Interviewer: The target is a Methanocella protein annotated as "glutaredoxin and related protein".

Target sequence: MTDIHIYSQPTCSACNEAKEYLKSKGIPYIDHDILKDEKALEEMIHVYKVRVTPLIIIGDKKLVGFDVEELEKALAQLK

Starting binder: SPGSAAVNAAIIIIAVKAIDEAIAEGLSEEEIKAALRAELRKAKRELPSEEDAKQLQRHFEEYFDDIAKFVIRIVKRKQ

Backbone model:
């Protein structure tokens, strides 16, 4: 099973939009608040080398920002 | 929106820079708070619009205590 991870912060409206999109499709995801979770912040900065939220990780796919078309494409490729 | 993304990225950058400075210079908790505010002033000047700077200021003030607690926790773990 492919896990979906969203790296987010409270002030990020696009993060909320991405989460609402996944919820509306019944797609589970793991939320990481990068201002409360040191490990998530370190992963974002040092592993993924991204400083913009949302960062959406779907298996080996890295989506920077929320673009519904790109998210839908990545989800379709899981099948 | 582009402005929202820039503001959220700035908050991440402020936190990371304050962490790095605090570790390098052995800052106290009060000095960490001062460093966060100094980085906020710098980040506001680098944003593309006055609207973005005002939004950054509002979000930073709203979440300052949470951001400060987070940064202080990280710095203490790395000392």
């Amino acid at each position: 099973m492919t896990d979906i991870h969203i790296y987010s912060q409270p002030t990020c409206s696009a993060c909320n939009e991405a989460k609402e999109y996944l919820k509306s499709k019944g797609i589970p995801y793991i939320d990481h608040d990068i201002l409360k979770d040191e490990k998530a912040l370190e992963e974002m900065i040092h592993v993924y080398k991204v400083r913009v939220t949302p960062l959406i990780i779907i298996g080996d796919k890295k989506l920077v920002g929320f673009d519904v078309e790109e998210l839908e494409k990545a989800l379709a490729q899981l099948k | 929106s582009p402005g929202s993304a820039a503001v959220n990225a700035a908050i991440i950058i402020i936190a990371v820079k304050a962490i790095d400075e605090a570790i390098a210079e052995g800052l106290s908790e009060e000095e960490i708070k001062a460093a966060l505010r100094a980085e906020l002033r710098k980040a506001k000047r680098e944003l593309p619009s006055e609207e973005d700077a005002k939004q950054l200021q509002r979000h930073f003030e709203e979440y300052f205590d949470d951001i400060a607690k987070f940064v202080i926790r990280i710095v203490k773990r790395k000392q």

Designer: All structures and binding effects here are computed predictions, not measurements.

Interviewer: What comes of changing the binder's alanine 9 to leucine, isoleucine 11 to arginine and isoleucine 67 to glutamine?

Designer: The variant is a far poorer predicted binder. In the parent sequence, Ile11 rests against the target's Thr11, while Ala9 and Ile67 only graze the target. Putting a charge at a nonpolar contact may be costly, but the variant's placement is too uncertain to reveal new contacts.

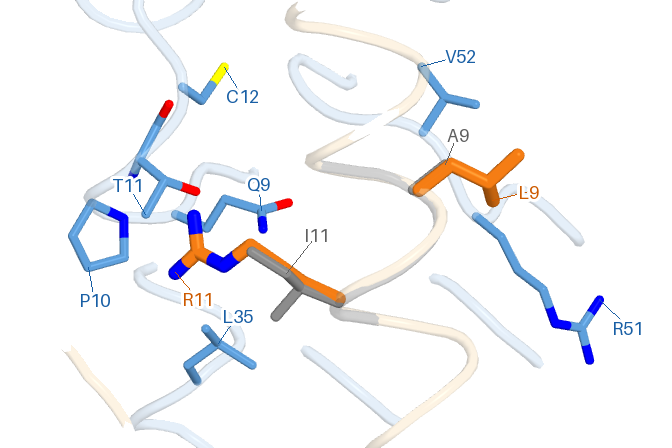
Isoleucine 11 to arginine and alanine 9 to leucine, overlaid on the parent's pose, with old side chains gray, new ones orange and target residues, including Thr11, Arg51 and Val52, blue. Dashes in these pictures mark polar contacts in a single prediction; the text goes by what most predictions agree on, which may be fewer bonds.

Interviewer: And asparagine 8 to glycine with isoleucine 74 to valine?

Designer: The modelled interaction gets much weaker. Asn8 hydrogen-bonds to the target's Thr11, makes a backbone hydrogen bond with Gln9 and touches Cys12, while Ile74 meets target Glu38. No reliable pose emerges, though glycine would give up the side-chain contacts and might loosen the first helix.

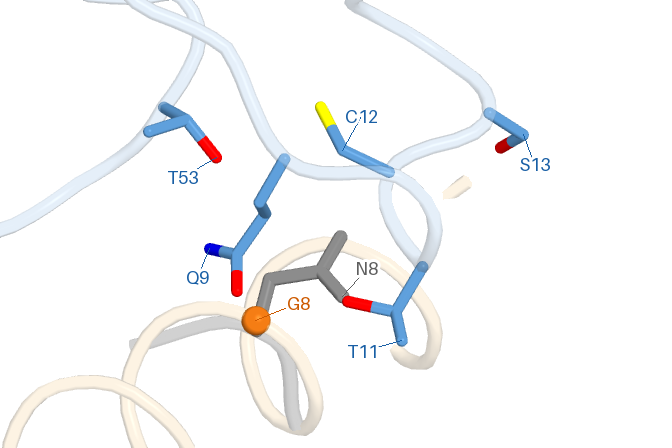
Asparagine 8 to glycine, beside target Gln9, Thr11 and Cys12.

Interviewer: What if isoleucine 74 to valine comes with arginine 77 to glutamate?

Designer: That is predicted to diminish binding. Both third-helix residues contact the target's Glu38, Arg77 through a salt bridge. The new arrangement is uncertain, but glutamate would presumably turn that attraction into repulsion.

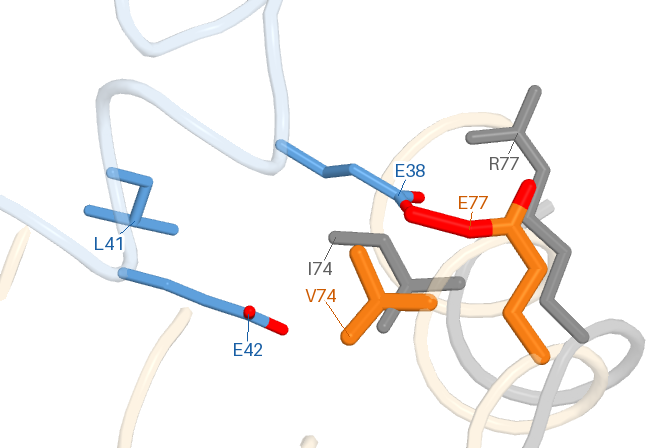
Isoleucine 74 to valine and arginine 77 to glutamate, with target Glu38, Leu41 and Glu42.

Interviewer: How about isoleucine 12 to glutamine and phenylalanine 70 to glutamine?

Designer: By the model, this variant is far less likely to bind. Ile12 nestles against target Gln9, Ile34 and Arg51, and Phe70 covers target Leu35 through Glu38, plus Leu41. Making both polar probably sacrifices hydrophobic packing on two helices, although there is no dependable pose to check.

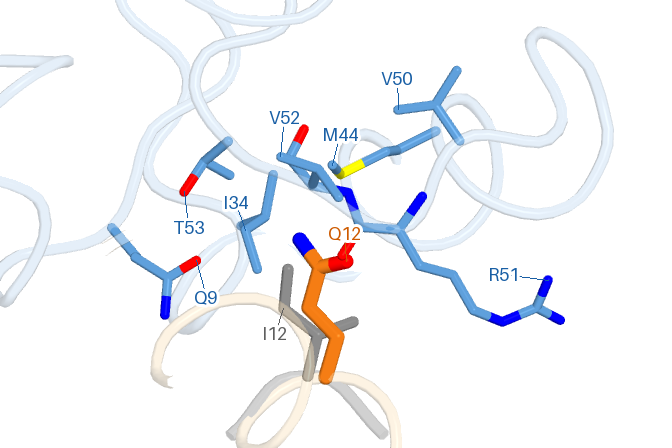
Isoleucine 12 to glutamine, overlaid on the parent's pose near target Gln9, Ile34 and Arg51.

Interviewer: Asparagine 8 to glutamine, together with lysine 78 to asparagine?

Designer: It is inferior by the score, with its contacts unresolved. Glutamine keeps the amide, but its extra carbon may misalign the hydrogen bond to target Thr11. Neutral asparagine also cannot replace the salt bridge between Lys78 and target Glu42, so either change could be responsible.

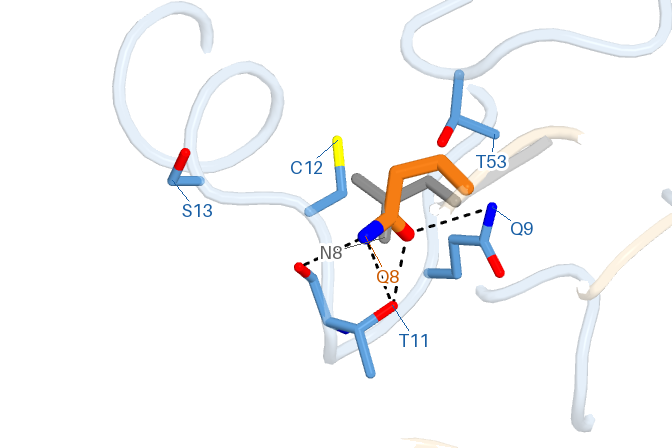
Asparagine 8 to glutamine, with target Gln9, Thr11 and Cys12.

Interviewer: What about asparagine 8 to tryptophan and isoleucine 11 to histidine?

Designer: These are predicted to diminish binding greatly. Both original residues lie against the target's Thr11. Two rings may crowd that loop, but the model cannot place the variant with confidence.

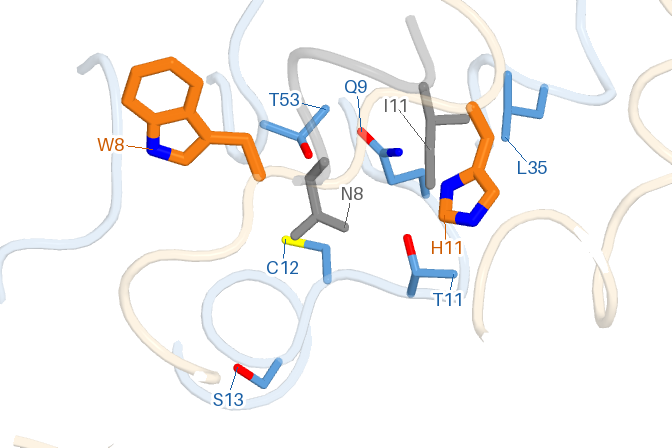
Asparagine 8 to tryptophan and isoleucine 11 to histidine, overlaid on the parent's pose by target Gln9, Thr11 and Leu35.

Interviewer: Take isoleucine 11 to methionine, isoleucine 12 to alanine and isoleucine 67 to valine.

Designer: The result is far inferior by the score. All three stay nonpolar, which suggests that shape matters too. The new contacts are unknown, but alanine seems too small to fill Ile12's place between target Gln9, Ile34 and Arg51.

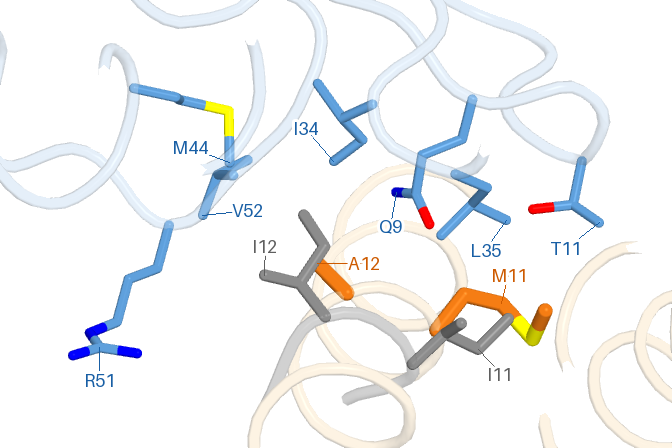
Isoleucine 12 to alanine and isoleucine 11 to methionine, near target Gln9, Thr11, Ile34 and Arg51.

Interviewer: How does asparagine 8 to tyrosine fare with arginine 77 to histidine?

Designer: The modelled interaction gets weaker, leaving no clear pose. Tyrosine is unlikely to reproduce Asn8's compact hydrogen bonding, and histidine, shorter and mostly uncharged, is probably a poor substitute for arginine opposite target Glu38.

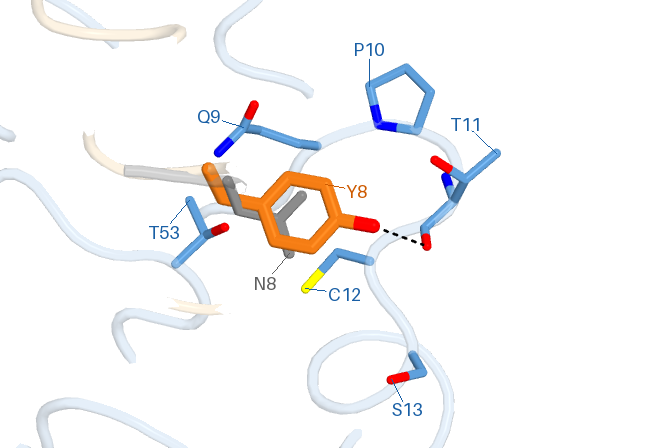
Asparagine 8 to tyrosine, alongside target Gln9 through Ser13.

Interviewer: And isoleucine 11 to methionine with isoleucine 74 to tyrosine?

Designer: That makes a poorer predicted binder. The isoleucines contact target Thr11 and Glu38, respectively. A flexible chain and a bulky ring might fit less neatly, but without a trustworthy pose the contacts don't settle the cause.

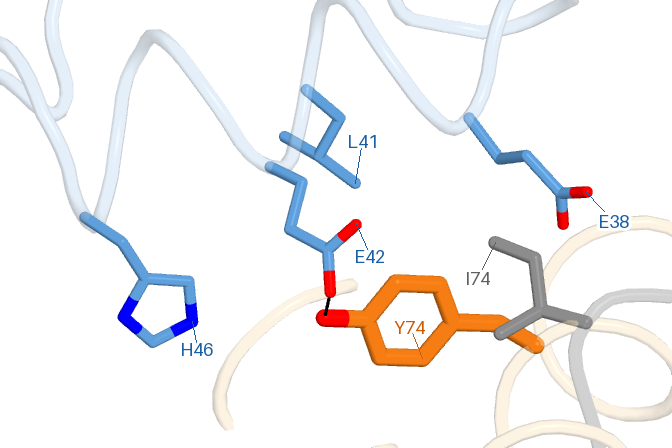
Isoleucine 74 to tyrosine, with target Glu38, Leu41, Glu42 and His46.

Interviewer: What of serine 4 to phenylalanine, isoleucine 74 to valine and arginine 77 to leucine?

Designer: The variant is less likely to bind, by the model. Ser4 only brushes target Ser13, whereas the other two engage target Glu38. The new geometry is unclear, but leucine cannot form Arg77's salt bridge, a plausible part of the loss.

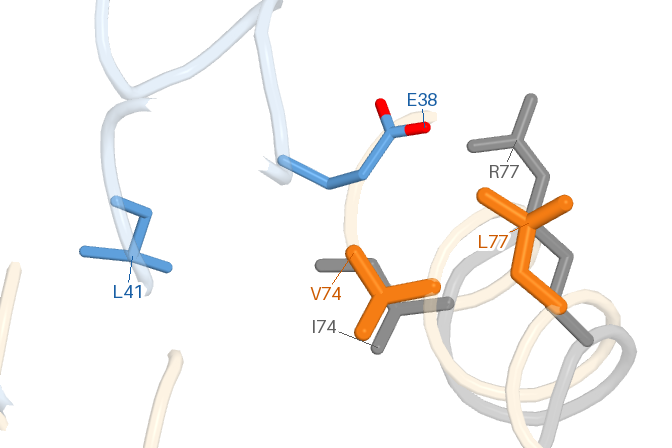
Isoleucine 74 to valine and arginine 77 to leucine, beside target Glu38 and Leu41.

Interviewer: Suppose the changes are tyrosine 63 to asparagine, isoleucine 67 to lysine and isoleucine 74 to lysine.

Designer: Then the modelled interaction gets far weaker. Tyr63 lies on the target's Pro10 and Thr11, Ile67 skims its Leu35, and Ile74 meets its Glu38. Though no pose is reliable, the third helix likely loses more in nonpolar packing than lysine could recover from nearby acidic residues.

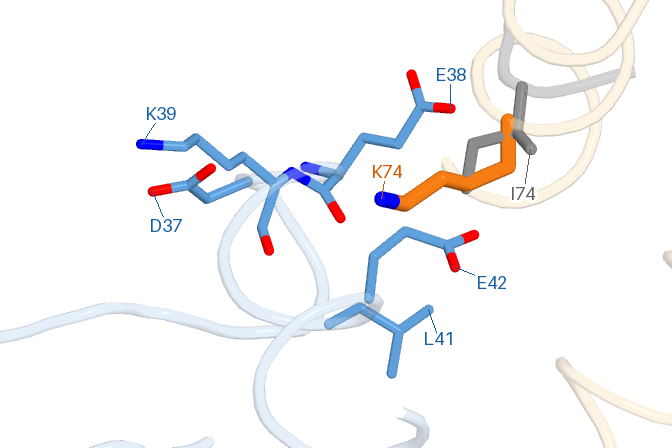
Isoleucine 74 to lysine, overlaid on the parent's pose near target Asp37, Glu38 and Glu42.

Interviewer: Alanine 9 to methionine, isoleucine 12 to leucine and arginine 77 to glycine?

Designer: This is a much poorer predicted binder, so the starting design remains the parent sequence. Glycine removes the bridge to target Glu38, while the other changes may disturb the fit near target Arg51. With the placement uncertain, none can be singled out.

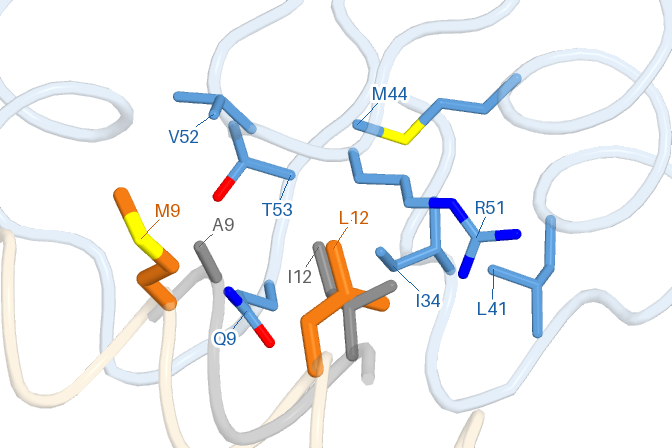
Isoleucine 12 to leucine and alanine 9 to methionine, with target Ile34, Arg51 and Val52.

Interviewer: What happens with isoleucine 19 to lysine and arginine 73 to lysine?

Designer: The pair is predicted to boost binding, and this becomes the parent sequence. Position 19 shifts from grazing target Leu41 to grazing Glu42. Position 73 loses its faint contact with target Lys36, and Ile12 stops packing against target Arg51. Lys19 may benefit from the nearby negative charge, but these contacts don't really explain the gain.

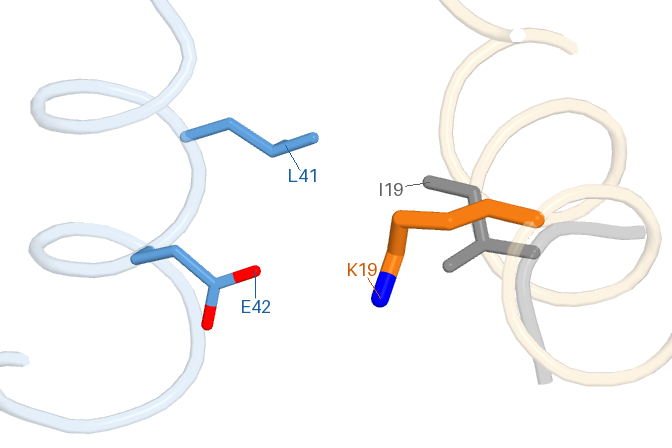
Isoleucine 19 to lysine, near target Leu41 and Glu42.

Interviewer: From there, what about glutamate 31 to glutamine, histidine 59 to aspartate and phenylalanine 70 to leucine?

Designer: The modelled interaction gets much stronger, and all three carry forward. Position 31 has no steady target contact either way, and Asp59 touches target Thr11 as histidine did. Leu70 keeps the ring's contacts except target Lys36. Elsewhere, binder Ile12, Val16 and Tyr63 pick up packing against target Arg51, Ile45 and Leu35, respectively, while Ile11 eases off target Thr11. A smaller residue at 70 may let the helices settle better, though its effect isn't isolated.

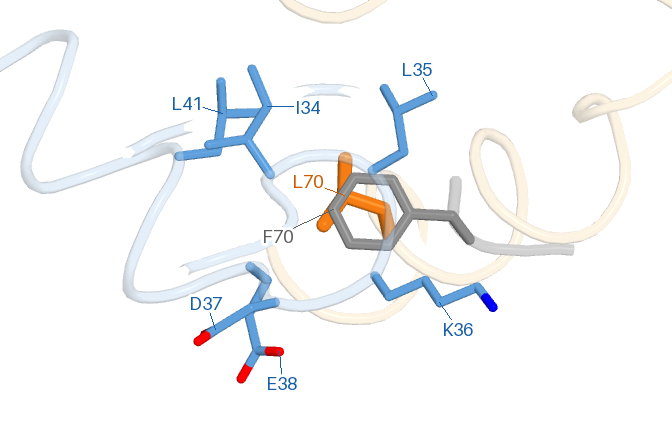
Phenylalanine 70 to leucine, with target Ile34 through Glu38 and Leu41.

Interviewer: And isoleucine 11 to valine, tyrosine 63 to tryptophan and lysine 78 to glycine?

Designer: That variant is far inferior by the score, so the parent sequence stands. Position 11 is marginal before and after. Trp63 keeps the target's Pro10 and Leu35 but loses its Thr11, and Gly78 forfeits the bridge to its Glu42. Binder Asp66 and Leu70 also lose contact with target Lys36 and Asp37, respectively, suggesting a looser fit along the third helix.

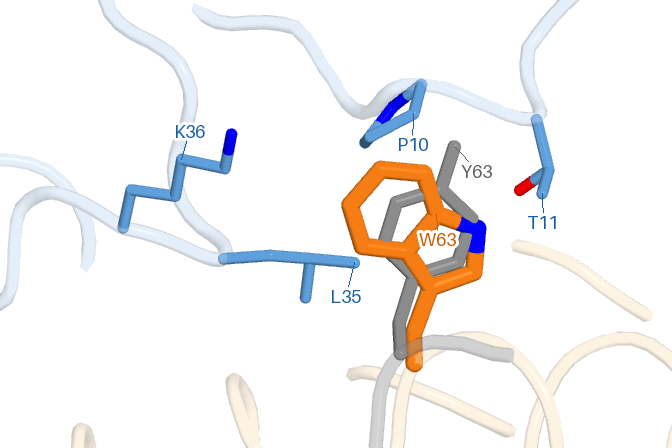
Tyrosine 63 to tryptophan, beside target Pro10, Thr11, Leu35 and Lys36.

Interviewer: How about isoleucine 13 to glutamate with leucine 70 to isoleucine?

Designer: It is a better predicted binder, and both changes stay. Ile13 has no steady target contact, whereas Glu13 forms a salt bridge with target Arg51. Ile70 retains the target's Leu35 and Glu38, trading Asp37 and Leu41 for Lys36, and binder Ile12 adds target Val52. The new charge pair is a plausible reason, but the repacking may contribute.

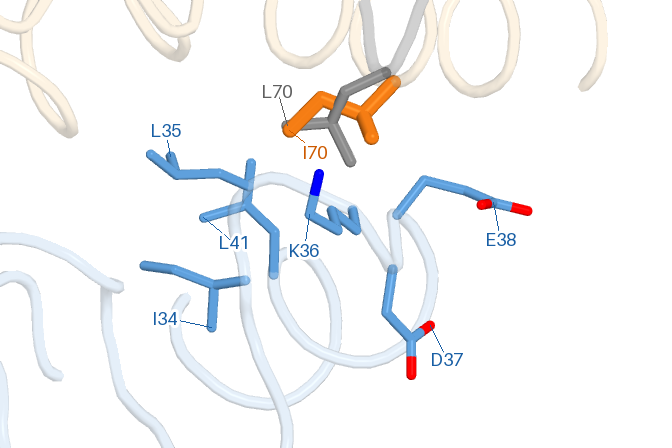
Leucine 70 to isoleucine, with target Leu35, Lys36, Glu38 and Leu41.

Interviewer: Which design is best overall?

Designer: That last variant, which the model finds far more likely to bind than the start. It carries Glu13, Lys19, Gln31, Asp59, Ile70 and Lys73.

Final binder: SPGSAAVNAAIIEIAVKAKDEAIAEGLSEEQIKAALRAELRKAKRELPSEEDAKQLQRDFEEYFDDIAKIVIKIVKRKQ

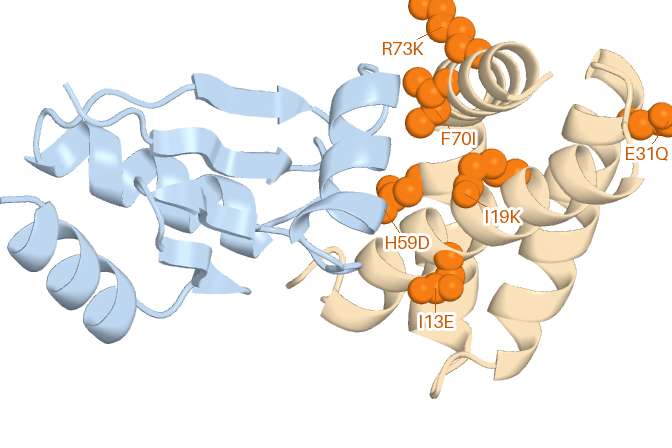
The final complex, with the target pale blue, the binder pale orange and side chains that differ from the start as orange spheres.

Interviewer: What does this target want from a binder?

Designer: Every variant combines changes, so the preferences at single positions are inferences. On the first helix, the predictions favor a compact hydrogen-bonding Asn8 against the target's Gln9 to Cys12 loop, a branched Ile12 against its Ile34, Arg51 and Val52, and a nonpolar Val16 on its Ile45. On the third, they favor Tyr63 across target Pro10, Thr11 and Leu35, leucine or isoleucine at 70 beside target Leu35, and Ile74 against target Glu38 and Glu42.

Around that packing, they favor complementary charges: binder Glu13 and Asp66 opposite target Arg51 and Lys36, and binder Arg77 and Lys78 opposite target Glu38 and Glu42. They weigh against replacing the binder's Asn8, Ile12 or Tyr63, even with similar residues, making positions 11, 67, 70 or 74 polar, and removing the positive charge at 77 or 78.